Scientist: The binder covers a surface of strands and loops on a YdhG-like domain-containing protein from the Parcubacteria group, where hydrophobic side chains lie among charged ones.

The target is MMSIANQNTMSSEKTQKNMQKPKNIIKRFLAWIGLKEKIHNNESLPPLFKENEIWWSYIGENVGVEINGKDQKFTRPVFVFKKYDKYSFLGLPLTTKPKTGSWFAPITFIGINQNVVLSQGRVYDYRRFKEKIGELDEKDSKIIRDMYFKLHNIAEKNRPPVISDRSRG

The starting design, a helical minibinder, is SAEQANEELVNFYFELVSLAETPAQYREVARNLFKHLRKVRKRNPKQWRDLYKRSKKKLKKVKARLAREAAAQ

The two are predicted to dock like this:
Amino acid sequence: MMSIANQNTMSSEKTQKNMQKPKNIIKRFLAWIGLKEKIHNNESLPPLFKENEIWWSYIGENVGVEINGKDQKFTRPVFVFKKYDKYSFLGLPLTTKPKTGSWFAPITFIGINQNVVLSQGRVYDYRRFKEKIGELDEKDSKIIRDMYFKLHNIAEKNRPPVISDRSRG
Amino acid sequence: SAEQANEELVNFYFELVSLAETPAQYREVARNLFKHLRKVRKRNPKQWRDLYKRSKKKLKKVKARLAREAAAQ
Repeated sequence: MMSIANQNTMSSEKTQKNMQKPKNIIKRFLAWIGLKEKIHNNESLPPLFKENEIWWSYIGENVGVEINGKDQKFTRPVFVFKKYDKYSFLGLPLTTKPKTGSWFAPITFIGINQNVVLSQGRVYDYRRFKEKIGELDEKDSKIIRDMYFKLHNIAEKNRPPVISDRSRG
Repeated sequence: SAEQANEELVNFYFELVSLAETPAQYREVARNLFKHLRKVRKRNPKQWRDLYKRSKKKLKKVKARLAREAAAQ
């Protein structure tokens, strides 16, 4: 068993990092660049993954309001919103921070209230997967999709019909 | 590595259980944590021993906090 001293050391380092923002930013960018190269070069085959699963995933250290991965491993849970193929998907990150409003879909995951951040969707390569954590039921998954579509003003009836390219000309 | 991934996932469960506000929430997180630890036991019994002891200690602290908060309302 890892000792309490190790847990205290880890907690202290997290506290210091949070207290020292933003002066740790360049260190985080440099550390992420090195990890990103290793992720890019990973030649493992893609895992079998499905929509509605939640995976512990590498996000990295990003720009401005873009969501970052947590801690020294730059990771966060990510909901598989849309699987494009066996290599890639549209992912929505999770946060445990208390948030409200149209940008956040409230869910219960592993018994704890959390939020899916609807405004931070991006394409992920499967190499960003670290570990499958679980899967949301269809009820929560539908709520996320309904809120995502509403946030982005997407409705099936509002999508223009695509009958022929010459009709656009 | 697999050992580092196990460590990080257990720390995630510790974060979640620290956020528990009810015994039901606590039990749900604990159930998932021990489900993962059973997988670790099969693959790496040495790492499992360490993670299991740390998990029991963490859960004991959180349960005590929940009991104090319930009594202090």

How do they meet?

Colleague: Binder helix 1 runs past the target's K73, W56, P77 and T96, and both it and helix 2 reach the target's I110 and I112. Every complex we discuss is a computed model, and every binding outcome is a prediction, not a measurement.

Scientist: What does V29→L do in the binder's helix 2?

Colleague: It comes out far behind in the prediction. V29 rests against the target's I112, and with leucine the model finds no reliable binding arrangement. The extra carbon and different branching probably don't fit, so valine stays.

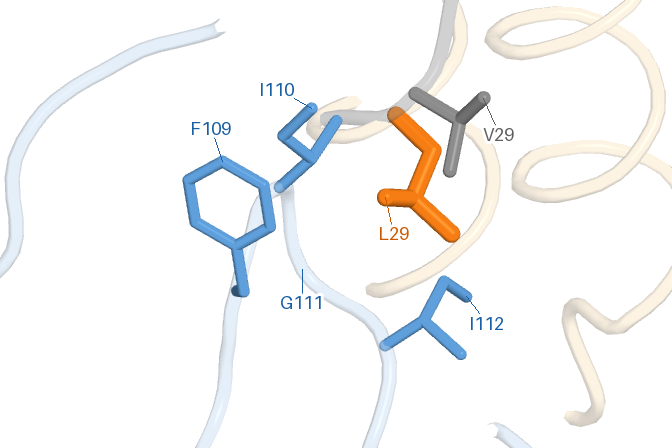
V29→L overlaid on the earlier design's pose near target I110 and I112, with the old side chain gray, the new one orange and target residues blue. Each close-up shows one of several predicted models, with close polar atoms joined by dashes; a bond that most other predictions lack is treated as absent in the text.

Scientist: And E8→D/K57→R?

Colleague: That pair is predicted to be neutral and isn't kept. In helix 1, the shorter aspartate preserves glutamate's contact with target K73 and its salt bridge to target K130. Position 57, in helix 3, makes no lasting target contact either way.

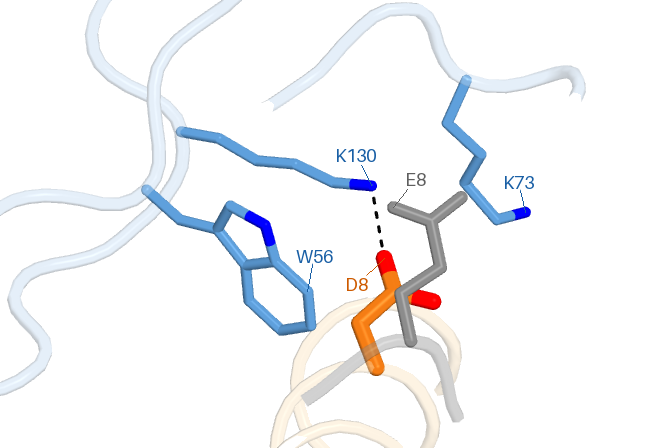
E8→D with target W56, K73 and K130.

Scientist: What about F12→W, in helix 1?

Colleague: This mutant is much more likely to bind, by the model, and becomes the best design so far. Phenylalanine lies against the target's W56, P77 and I133. Tryptophan keeps those and also reaches F109 and I110, so its larger ring system seems to fill this hydrophobic patch more completely.

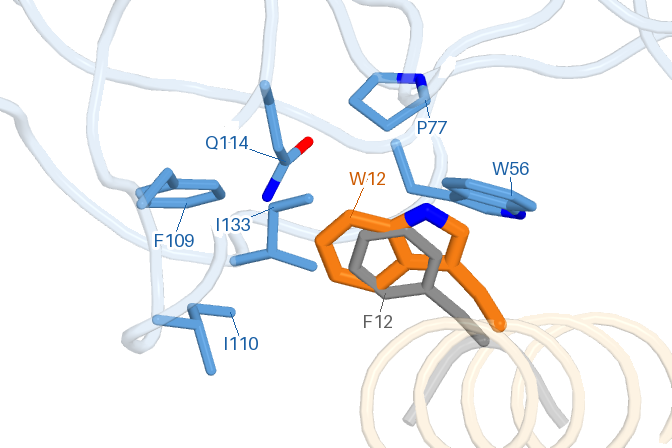
F12→W among target W56, P77, F109, I110 and I133.

Scientist: With W12 in place, how does E28→R fare?

Colleague: It is predicted to be strongly deleterious and is dropped. E28, in helix 2, lies against the target's I110 and G111, whereas the arginine mutant has no dependable placement. Either the added length or the reversed charge could be responsible.

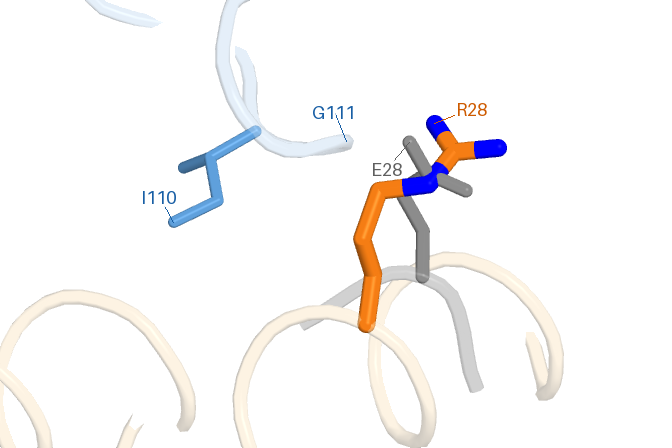
E28→R beside target I110 and G111.

Scientist: What happens with F34→N/Y52→R?

Colleague: The pair comes out ahead in the prediction and joins W12 in the best design so far. Aromatic residues in helices 2 and 3 become polar, but neither position consistently touches the target before or after. Contacts don't explain the gain, and neither substitution can be credited alone.

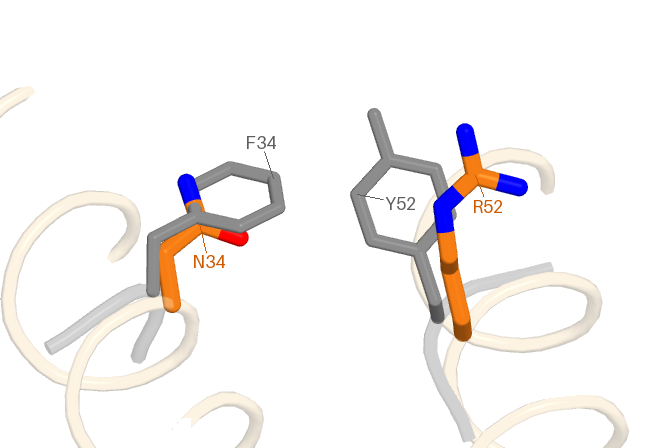
F34→N/Y52→R, with no target residue near enough to be drawn.

Scientist: And E28→L?

Colleague: By the model, binding becomes much less likely, so glutamate stays. Its contact with target I110 and G111 gives way to an uncertain complex. Leucine might seem a natural partner for isoleucine, but a branched, nonpolar group may sit poorly against the backbone there. With arginine also disfavored, positive charge can't be the whole explanation.

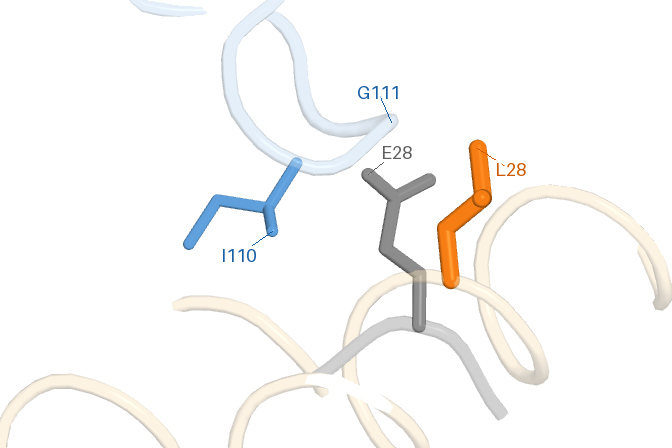
E28→L next to target I110 and G111.

Scientist: How about A2→D/E21→K/D50→E?

Colleague: Together they are predicted to be beneficial, and all are carried forward. At the start of helix 1, D2 just grazes target K130, where alanine had no regular contact. Binder E8 also gains a hydrogen bond to the backbone of target K73. Loop position 21 and helix 3 position 50 stay off the interface. An acid near a lysine plausibly helps, but its share can't be separated.

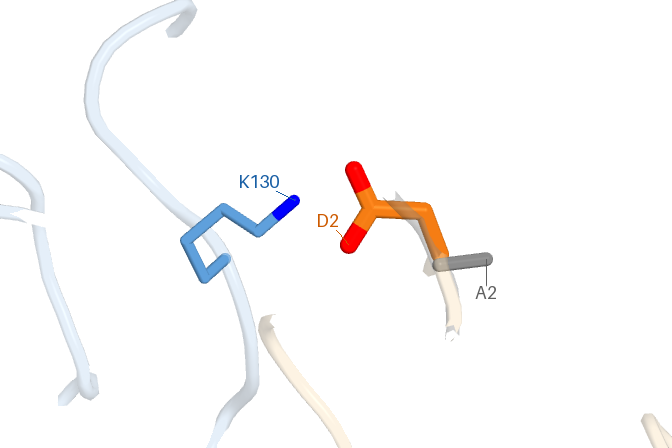
A2→D near target K130.

Scientist: What does Q4→W do in helix 1?

Colleague: It comes out level in the prediction, so glutamine remains. Q4 touches target K73 and hydrogen-bonds to it. Tryptophan loses that bond but lies against the target's Y58, K73 and K130. The broader contact may simply offset the lost polar interaction.

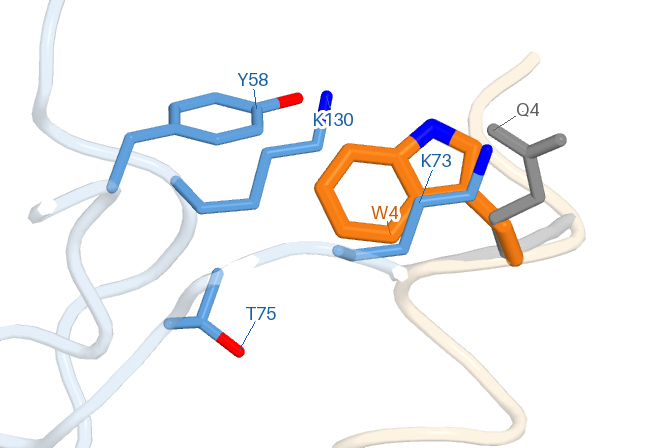
Q4→W with target Y58, K73, T75 and K130.

Scientist: And L19→E/A20→T?

Colleague: That mutant falls far behind in the prediction and is set aside. L19, late in helix 1, nestles against target T96 and I112, while A20 in the following loop only brushes I112. Afterward, the model can't place the binder with confidence. Burying a charge where leucine sat is a plausible cost, though threonine's bulk could contribute.

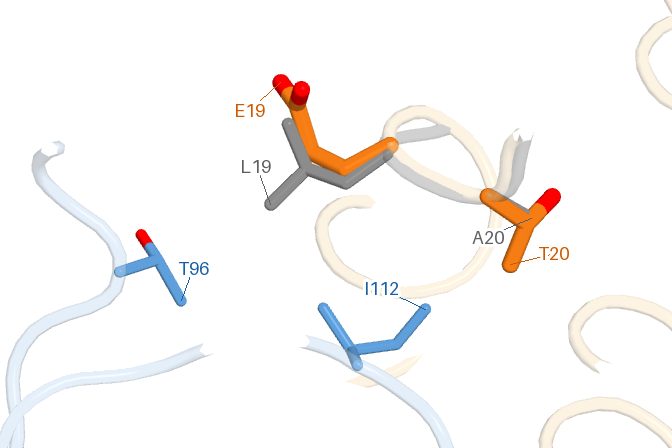
L19→E/A20→T superimposed on the earlier design's pose, with target T96 and I112.

Scientist: What about E15→L, also in helix 1?

Colleague: The predicted effect is severely deleterious, and E15 is retained. Glutamate forms a salt bridge with target K70 and a hydrogen bond with target T96. Leucine can make neither, which probably explains why no convincing complex emerges.

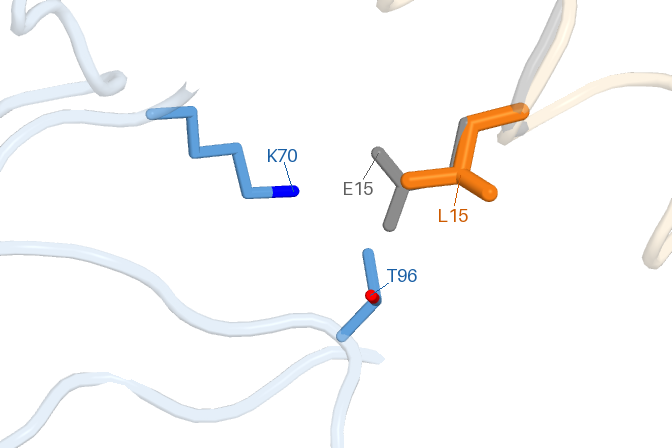
E15→L laid over the earlier design's pose, with target K70 and T96.

Scientist: How does E28→A/A64→K compare?

Colleague: It is about as likely to bind, by the model, as the best design so far, which stands. Alanine only skims target I110 and G111, where glutamate made fuller contact, and position 64 in helix 3 stays clear of the target. Unless K64 masks a loss, position 28 seems not to need its acid.

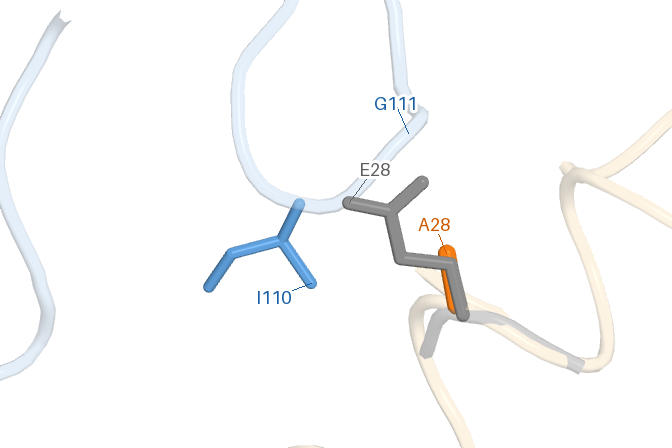
E28→A beside target I110 and G111.

Scientist: And E8→L/L16→D, both in helix 1?

Colleague: They come out well behind in the prediction, a large loss, and aren't adopted. E8 leans on target K73 and hydrogen-bonds to its backbone and to target T75. L16 sits against target I110 and I112. The mutant has no trustworthy bound arrangement. It removes hydrogen bonds at one spot and puts charge against hydrophobic residues at another, and either could be enough.

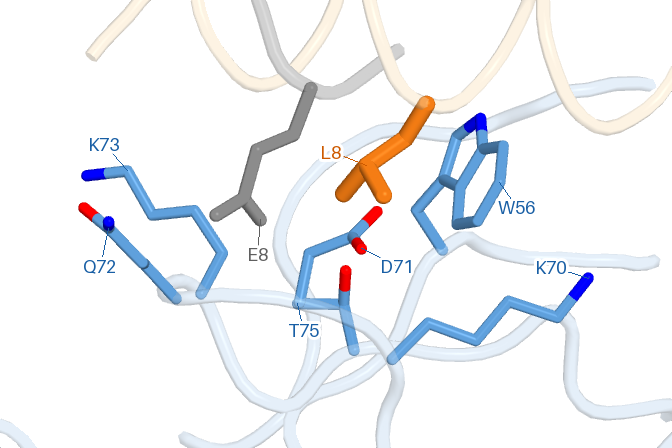
E8→L with target W56, K70, D71, Q72, K73 and T75.

Scientist: What does H36→F do in helix 2?

Colleague: It is predicted to be beneficial and enters the best design so far. Histidine hardly reaches target E131, whereas phenylalanine settles against it, perhaps along the side chain's nonpolar stem. Binder N6 also gains a hydrogen bond to target K130, so the benefit may be partly indirect.

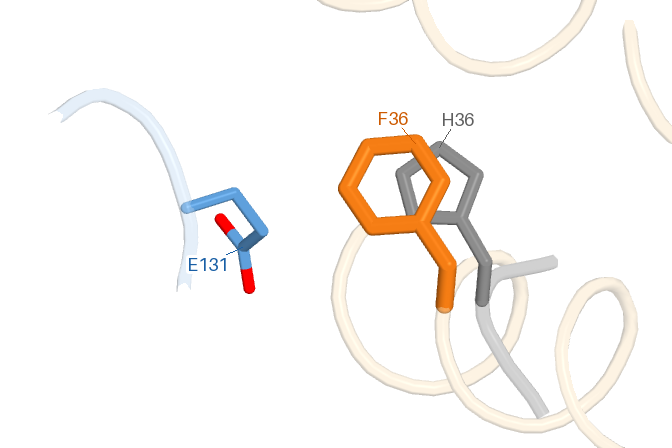
H36→F next to target E131.

Scientist: And E28→S?

Colleague: The prediction is essentially unchanged, so glutamate is kept. Where glutamate rests against target I110 and G111, serine hydrogen-bonds to their backbone. Taken together, the mutants here suggest room for small residues or a flexible acid, but not for leucine's branching or arginine's long, charged chain.

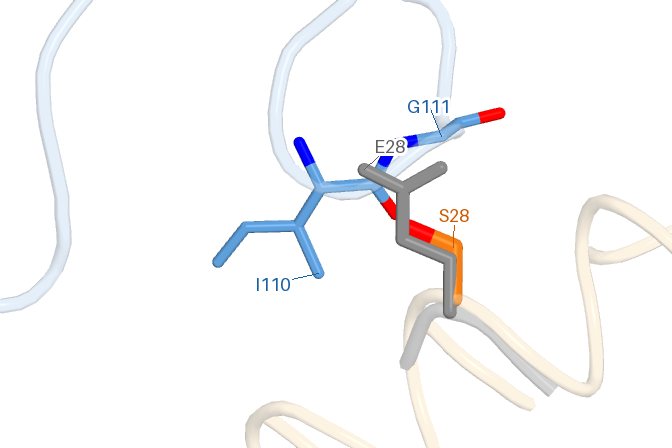
E28→S with target I110 and G111.

Scientist: What about A20→R?

Colleague: The model makes this mutant far less likely to bind, and alanine stays. A20 makes only glancing contact with target I112, yet arginine leaves the binder without a reliable position. It may crowd the target or disturb the binder's own loop, though the contacts don't settle that.

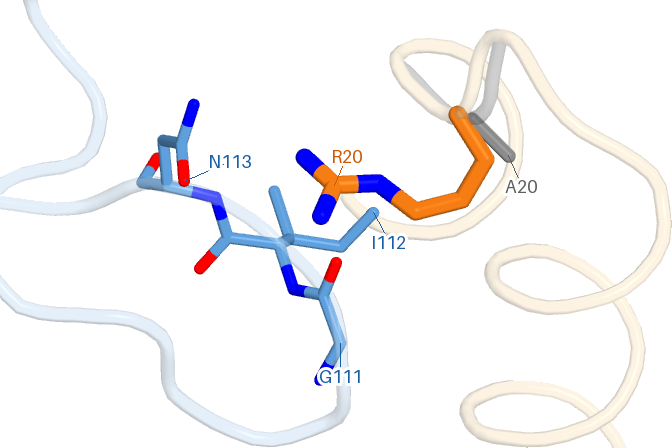
A20→R overlaid on the earlier design's pose, near target G111, I112 and N113.

Scientist: Which design is best overall?

Colleague: The one carrying A2→D/F12→W/E21→K/F34→N/H36→F/D50→E/Y52→R. It comes out far ahead of the start in the prediction, with a confidently modeled interface.

Its sequence is SDEQANEELVNWYFELVSLAKTPAQYREVARNLNKFLRKVRKRNPKQWRELRKRSKKKLKKVKARLAREAAAQ

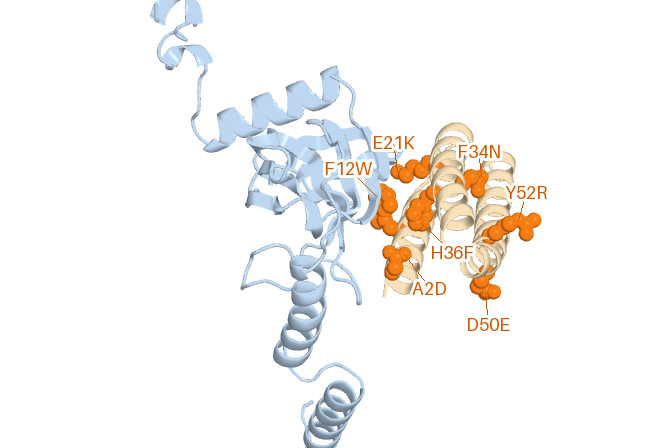
The final complex, with the target pale blue, the binder pale orange and side chains that differ from the start as orange spheres.

Scientist: So what does this target want from a binder?

Colleague: The predictions favor a closely fitted hydrophobic center. Tryptophan at binder position 12 spans the target's W56, P77, F109, I110 and I133. Binder L16, L19 and V29 gather around target I112, and phenylalanine at 36 suits the surface of target E131.

Around that center, they favor complementary polar groups, notably binder E15 for target K70 and T96. Position 8 appears to take either acid beside target K73, and position 4 either glutamine or tryptophan. In the final model, binder D2 pairs with target K130, and binder K39 and R43 with target E131, though none of those salt bridges is tested alone.

The predictions argue against leucine at binder positions 15 or 29, arginine at 20, and leucine or arginine at 28, where glutamate or a small residue fits. Acids at 16 or 19 also look risky, although that evidence comes only from paired substitutions.